# Nanobody replacements against a Burkholderia DUF2591 protein

The target is a DUF2591 domain-containing protein from Burkholderia.

Target sequence: MQVRDLTGAPLDYRVAVAQGHDAPRADASGCTSIRAAGAAPAPFVPSTSWTDGGPIVERLPFAAFERGRGAWRAVLHRAVPAAGERCTFNQSGPTLRVAAIRTLVASTFGDDVPDLDMPRPR

Starting nanobody, numbered sequentially along the chain: QVQLQESGGGSVQAGGSLKLSCAASGRTFGILYMGWFRQAPGQDREFVATIHRTGIAFYADSVKGRFTISRDNAKNTGYLQMNSLKPEDTAVYYCAAVRGGGNDMSDFYDYWGQGTQVTVSS

Co-folded model of the target and the binder:
């Protein structure tokens, strides 16, 4: 699946992985993860919540957020391991939050990711 | 776990060319950067080149214009085309990879091959 098409729990799951959360899970009811050592699993919804998304966006070296026709674009500069260089990534989304976290995901995994198997909760 | 296996090393005279390959196996999803490093006897391991999953490449100054890095994501294989080889390029060349989902500030590679010898004679 292309990162530009990620929404909801699949997007939230990839953000949890990119942030190094423990035990990230996604199912039909949403995404959960363990954000810190020793914490309990909790809902993680950065795609729909500034409470979850805001700290992530603030900590990363986003260079720009651009509002276009019906969409946002986020621009992120990240260090290239061992090269002494920075690489620029960008993604669009219907909100600034979605554009930002898609950009994080692309900068971490590339422009596509495997589809998630979305099992029912028990 | 990701396993990396280099091939294509050998001996060549100065001015010659070699093409190295790095085959990745195991959990190859999310290999973000595939890179090459080299180490001559008695020296520290030196960065040579790396390539992002999207195809954006970065090079050490000492190899710019002479070496070309590439990757085939469908085959999970990286390549290093080395042209205009010099005696100073003599080293063991290591393929390395980093998967996405780690700490954003990592400056090192998590997975390493066993190395392939490149010898450039005068």

Every structure and every effect on binding described here is predicted by computation, not measured.

## CDR1 and CDR3 around the target's R78

L32→V + D104→E is predicted to boost binding. In CDR1, the shorter valine keeps the leucine's contact with target T108 but no longer reaches S107. In CDR3, the aspartate's salt bridge to target R78 goes, and the longer glutamate lies against P61 instead, so that bridge appears dispensable. Binder V98 also picks up target P81. This mutant becomes the running best.

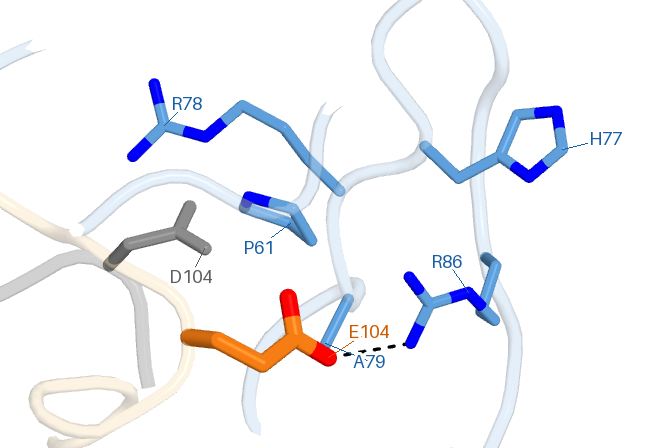
D104→E near target P61 and R78, with the old binder laid onto the new pose; the old side chain is gray, the new one orange and the target blue. Only one of the repeated predictions is pictured each time, with dashes for its possible hydrogen bonds; only those that persist from model to model count as bonds in the text.

Predicted affinity increases sharply with Y33→F + F58→Y + G100→V. Without its hydroxyl, the CDR1 ring adds target R78 to V80 and P81, while the CDR2 ring holds target V80 and E85 but leaves C87. In CDR3, valine packs on helical target A18, which glycine only grazed. Binder M105 gains target L60 and P61, though binder G101 loses a backbone hydrogen bond to A18. Broader nonpolar packing probably explains the gain, and all three replacements carry forward.

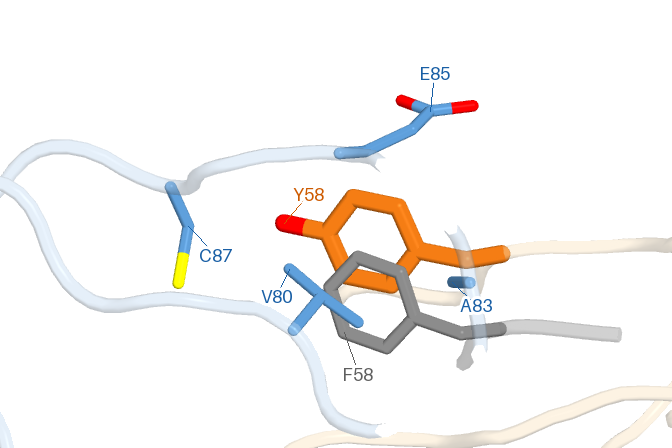
F58→Y with target V80, A83, E85 and C87.

V32→M + E104→W makes a far poorer predicted binder. Methionine trades target R78 for T108. Tryptophan gives up the glutamate's backbone hydrogen bond to R78 and spreads over target L60, P61, L76, R78, L104 and S107. Meanwhile binder F29, M105 and Y109 each lose some packing, so the bulky ring may win its contacts at the expense of the rest of the interface.

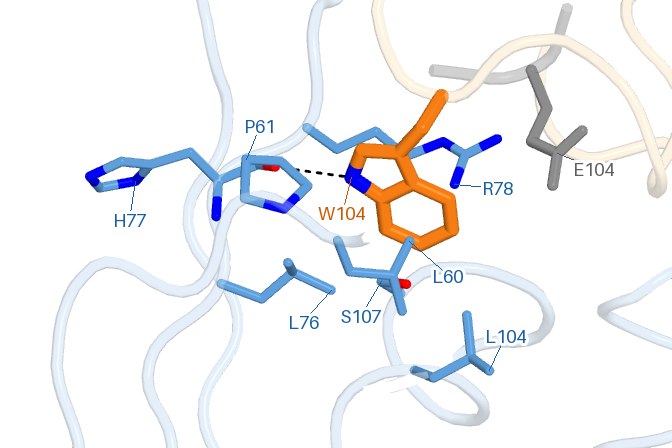
E104→W among target L60, P61, L76, R78, L104 and S107.

E104→L + Y109→N is predicted to diminish binding. Leucine looks comfortable, covering target L60, P61, L76 and R78 and making a backbone hydrogen bond to A79. Asparagine, however, hardly reaches target P81, where the CDR3 tyrosine had packed, bonded to the backbone and also covered A82. Losing that ring is a plausible cost, although binder Y58 and M105 shed contacts too. The running best stands.

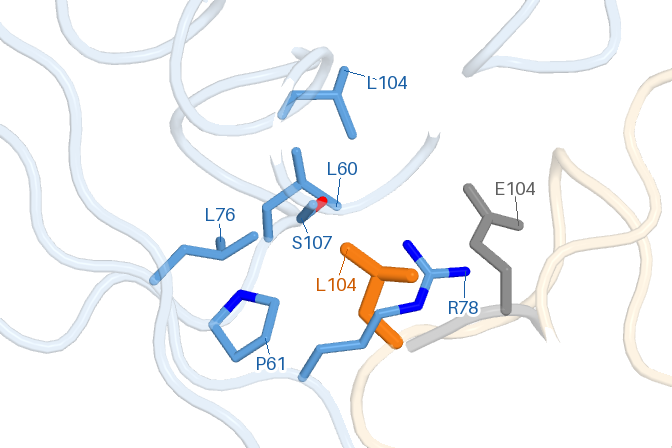
E104→L beside target L60, P61, L76 and R78, with the old binder laid onto the new pose.

## CDR2 and its neighbouring loops

With H52→Y + F108→M, predicted affinity decreases steeply. Tyrosine keeps the CDR2 histidine's packing on target F89 and hydrogen bond to the S107 backbone, even adding a bond to R78. Binder residue 108, in CDR3, only brushes target P81 either way. Binder V32 loses target R78 and binder Y109 loses A82, but the contacts hardly explain so large a drop.

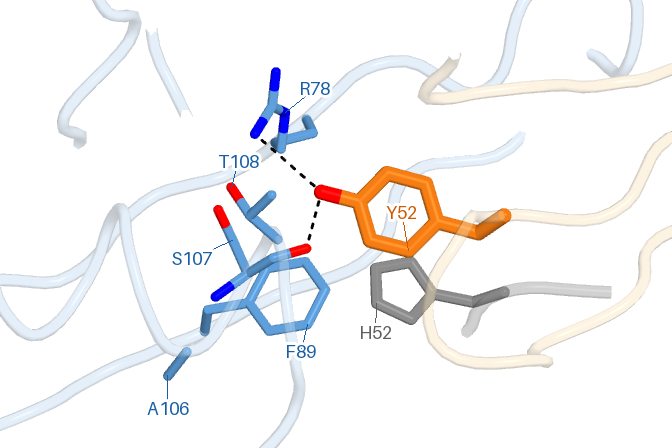
H52→Y with target R78, F89 and S107.

V32→M + E104→W + F108→L is also predicted to diminish binding severely. This time the nanobody has no reliable placement on the target, so there are no new contacts to read. The first two replacements already fared badly together, and leucine at binder position 108 does not rescue them.

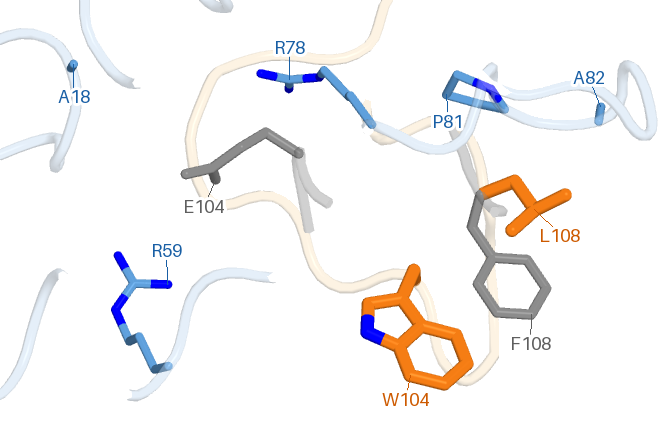
E104→W + F108→L laid onto the earlier design's pose, with target A18, R59, R78 and P81.

The CDR3 mutant V100→T + M105→Y + F108→Y is a poorer predicted binder. Threonine stays on target A18 and adds a hydrogen bond to the V17 backbone. Tyrosine at 105 keeps target L60 and R78 but misses P61, which the flexible methionine reached, and residue 108 remains peripheral. Binder V32 and Y109 again lose packing, and the new bond apparently does not compensate.

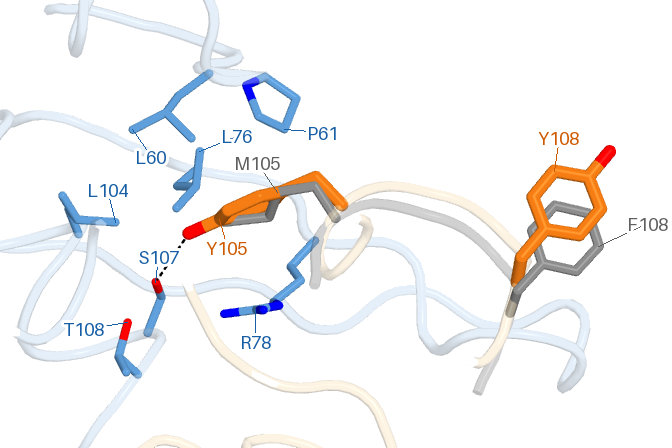
M105→Y + F108→Y with target L60, P61, L76 and R78.

Predicted affinity increases with G30→N + Y58→W. Asparagine in CDR1 only skims target V17 and F109, where glycine had no steady partner. Tryptophan keeps target V80 and E85, recovers C87 and hydrogen bonds to E85, a natural fit for a broad ring with an NH donor. Binder V100 gains target T108 and binder G101 regains its bond to A18, while binder F29 and V32 lose some packing. This is the new running best, though the credit cannot be split between its replacements.

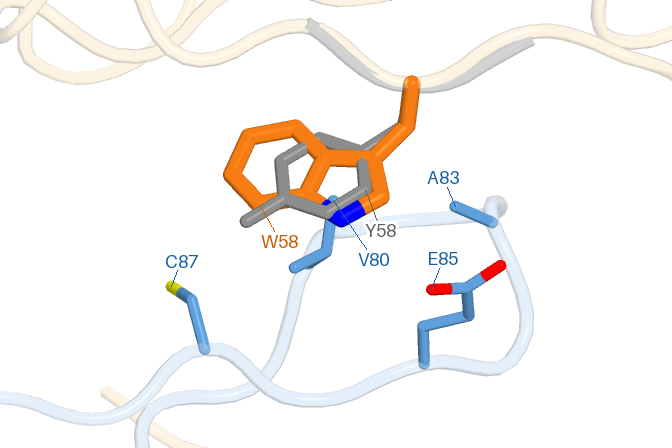
Y58→W against target V80, A83, E85 and C87.

T50→S + V100→T yields a much poorer predicted binder. CDR2 position 50 is marginal with either residue. Threonine at 100 again bonds to the target's V17 backbone and packs on A18, but abandons the valine's contacts with T108 and F109. Binder E104 also loses what it has in the running best: a salt bridge to target R59, packing on P61 and a backbone bond to A79. Both mutants carrying T100 fall behind, suggesting that this helical patch prefers a nonpolar partner.

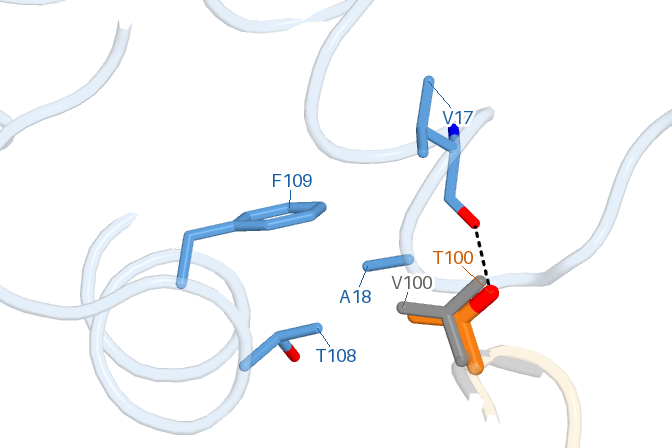
V100→T with target V17, A18, T108 and F109.

H52→T + E104→K + F108→W is predicted to diminish binding greatly, and no dependable complex emerges. The mutant removes the histidine that met target F89 and S107 and puts a positive charge where glutamate paired with target R59. Repulsion from R59 and R78 is a reasonable guess, but one that cannot be checked here.

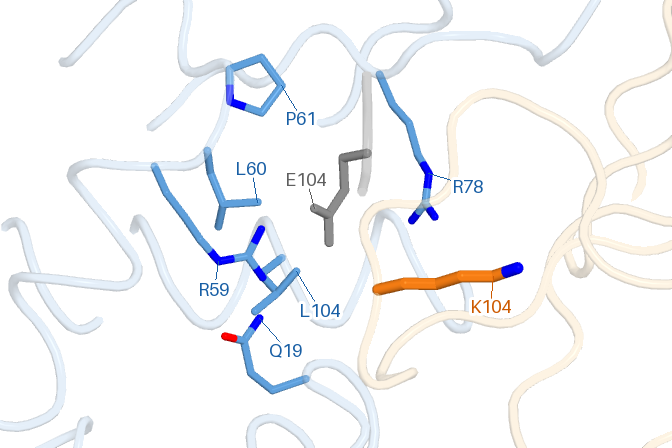
E104→K laid onto the earlier design's pose, near target R59, L60, P61 and R78.

For F33→I + T54→N + W58→M, predicted affinity decreases drastically, again without a trustworthy pose. Binder T54 lay only at the fringe of target F89 and G110. The two aromatics, by contrast, both packed on target V80, with F33 extending to R78 and P81 and W58 to E85 and C87. Smaller aliphatic side chains probably cannot cover that stretch.

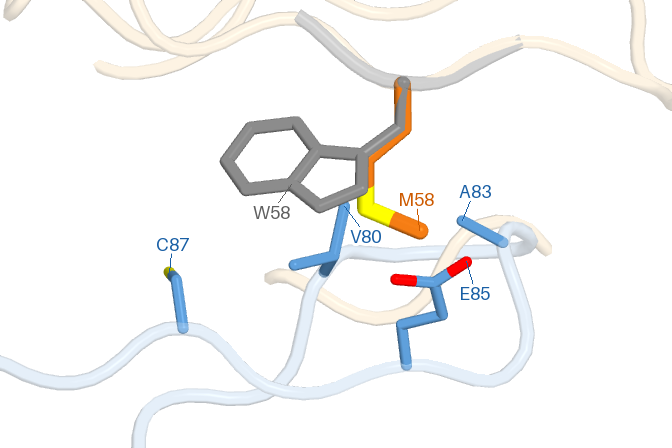
W58→M laid onto the earlier design's pose, with target V80, A83, E85 and C87.

## CDR3 along the target's P81 loop

F33→M + E104→Y + S106→R is a far poorer predicted binder. Methionine leaves target R78 and only grazes V80 and P81, another hint that position 33 needs its ring. Tyrosine packs on target L60, P61, R78 and L104 but forfeits both the R59 salt bridge and the A79 backbone bond. Arginine, like the serine before it, stays at the edge of target A79 and P81.

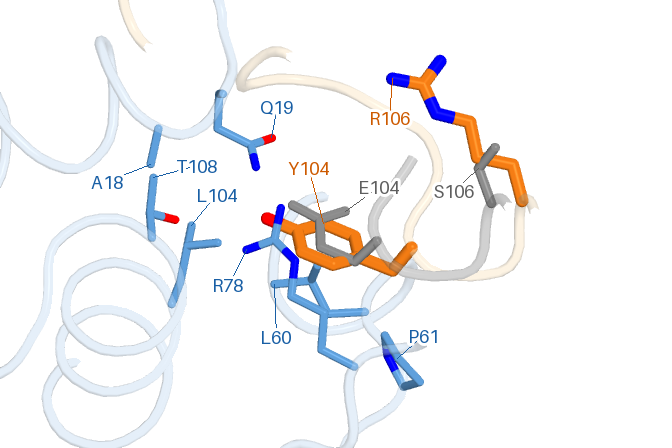
E104→Y + S106→R with target Q19, L60, P61, R78 and L104.

S106→K + D107→P is predicted to diminish binding. Lysine finds no stable partner. Binder D107 had held the backbone of target A82 through both its own backbone and its side chain, and proline, which has neither an amide hydrogen nor a polar side chain, merely brushes P81. The loosening seems to spread, since binder W58 loses its bond to target E85 and binder E104 its bridge to R59.

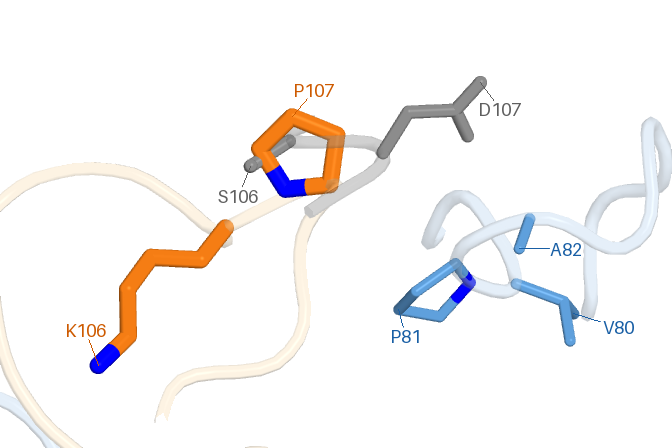
S106→K + D107→P beside target V80, P81 and A82.

Predicted affinity decreases heavily with R53→L + S106→F + Y109→D, which cannot be placed on the target with any certainty. In the running best, R53 of CDR2 packs on target F109, and binder Y109 packs and hydrogen bonds at target P81. Both are replaced while marginal S106 becomes bulky. Aspartate is an unlikely substitute for a ring against proline, but any of the three could be responsible.

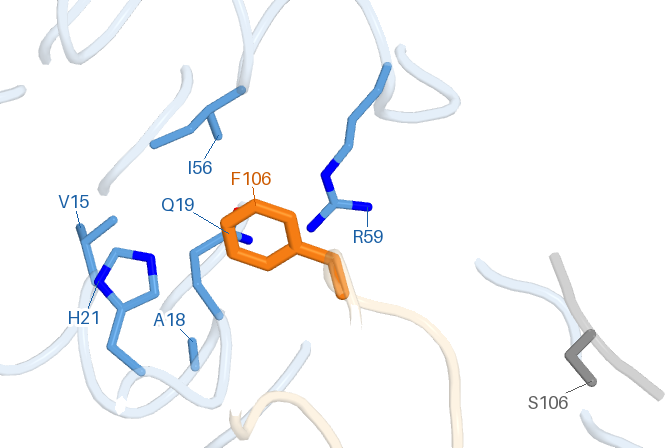
S106→F laid onto the earlier design's pose, with target A18, Q19, H21 and R59.

Another much poorer predicted binder, also lacking a credible pose, comes from E104→P + S106→T. Threonine is a mild change at a lightly engaged position. Proline removes the charge that paired with target R59 and restricts the backbone just where it bonded to target A79, so it may distort CDR3.

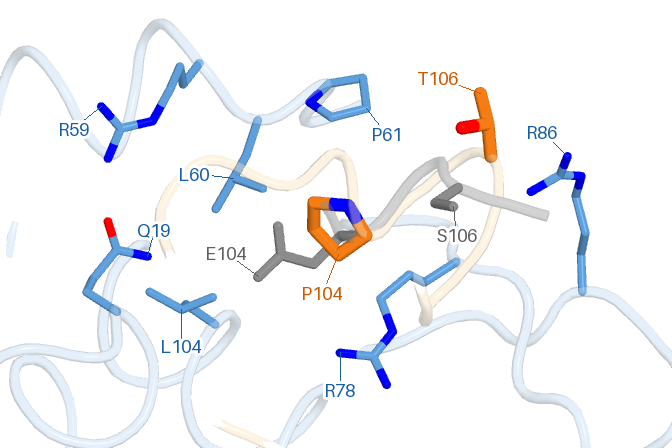
E104→P + S106→T with target R59, L60, P61 and R78.

D107→Y + F108→S + Y109→T is predicted to diminish binding strongly. The new tyrosine packs on target P81 and A82 but lacks the aspartate's hydrogen bonds, and neither serine nor threonine keeps steady contact with the target. Binder E104 also comes away from target R59, L60 and P61. A ring at 107 seems unable to stand in for the original arrangement, and the running best is unchanged.

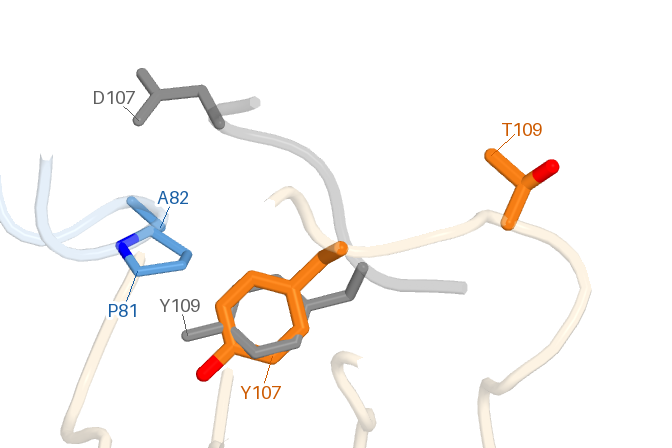
D107→Y + Y109→T at target P81 and A82, with the old binder laid onto the new pose.

E104→L + S106→D + Y109→F is predicted to boost binding. Leucine gives up the bridge to target R59 but keeps L60, P61, R78 and the A79 backbone bond, and adds L76. Aspartate remains peripheral, as serine was. Phenylalanine loses the tyrosine's hydrogen bond yet still packs on target P81, and binder W58 gains target A83. The same leucine fell behind when paired with Y109→N, which suggests that the ring at 109 matters more than its hydroxyl, though the two mutants differ elsewhere too. All three replacements are kept.

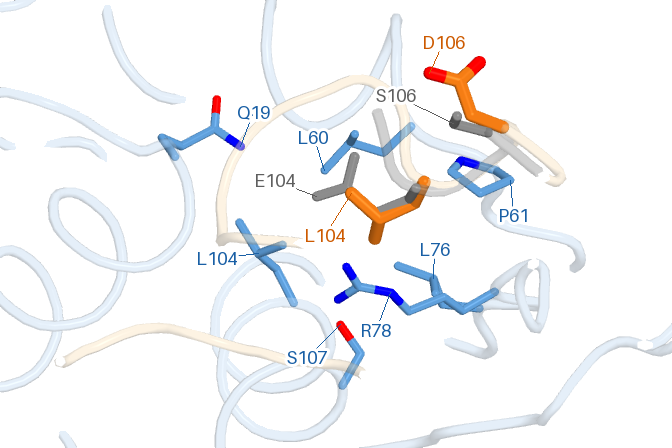
E104→L + S106→D with target L60, P61, L76, R78 and L104.

## What this target wants from a binder

That last mutant is the overall best, a far better predicted binder than the start, with a confidently modelled interface. It carries G30→N + L32→V + Y33→F + F58→W + G100→V + D104→L + S106→D + Y109→F.

Final sequence: QVQLQESGGGSVQAGGSLKLSCAASGRTFNIVFMGWFRQAPGQDREFVATIHRTGIAWYADSVKGRFTISRDNAKNTGYLQMNSLKPEDTAVYYCAAVRVGGNLMDDFFDYWGQGTQVTVSS

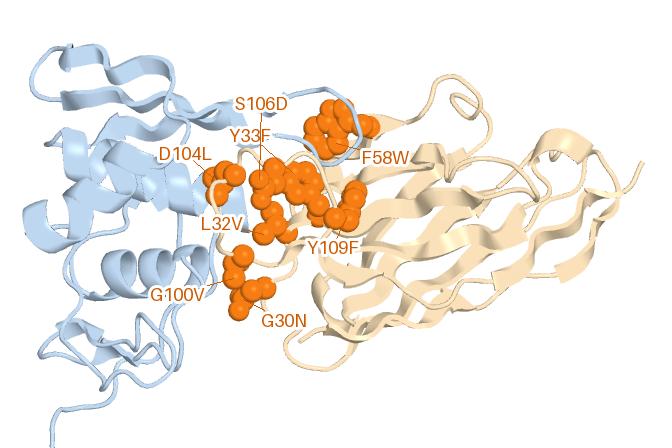
The final complex, with the target pale blue, the binder pale orange and side chains that differ from the start as orange spheres.

Because the replacements came in groups, preferences at single positions are inferences. The predictions favor aromatic cover for the target's V80–A83 loop: binder F33 and F109 on P81, framework F37 and F47 on A82, and W58 spanning V80, A83, E85 and C87. Binder D107 adds hydrogen bonds to the backbone of target A82.

For the target's L60, P61, L76 and R78 patch, they favor a medium-sized side chain at binder position 104, such as leucine, with its backbone bonded to target A79 and binder M105 alongside. A salt bridge there appears optional. Compact valines suit binder position 32, against target R78 and T108, and position 100, against target V17 and A18. Binder H52 and R53 are worth keeping against target F89 and F109, respectively.

The predictions argue against losing the rings at binder positions 33, 58 and 109, against large aromatics or lysine at 104, against proline at 104 or 107, and against threonine at 100. Binder F108 hardly meets the target, yet every mutant that replaces it is a poorer predicted binder, so it is best left alone.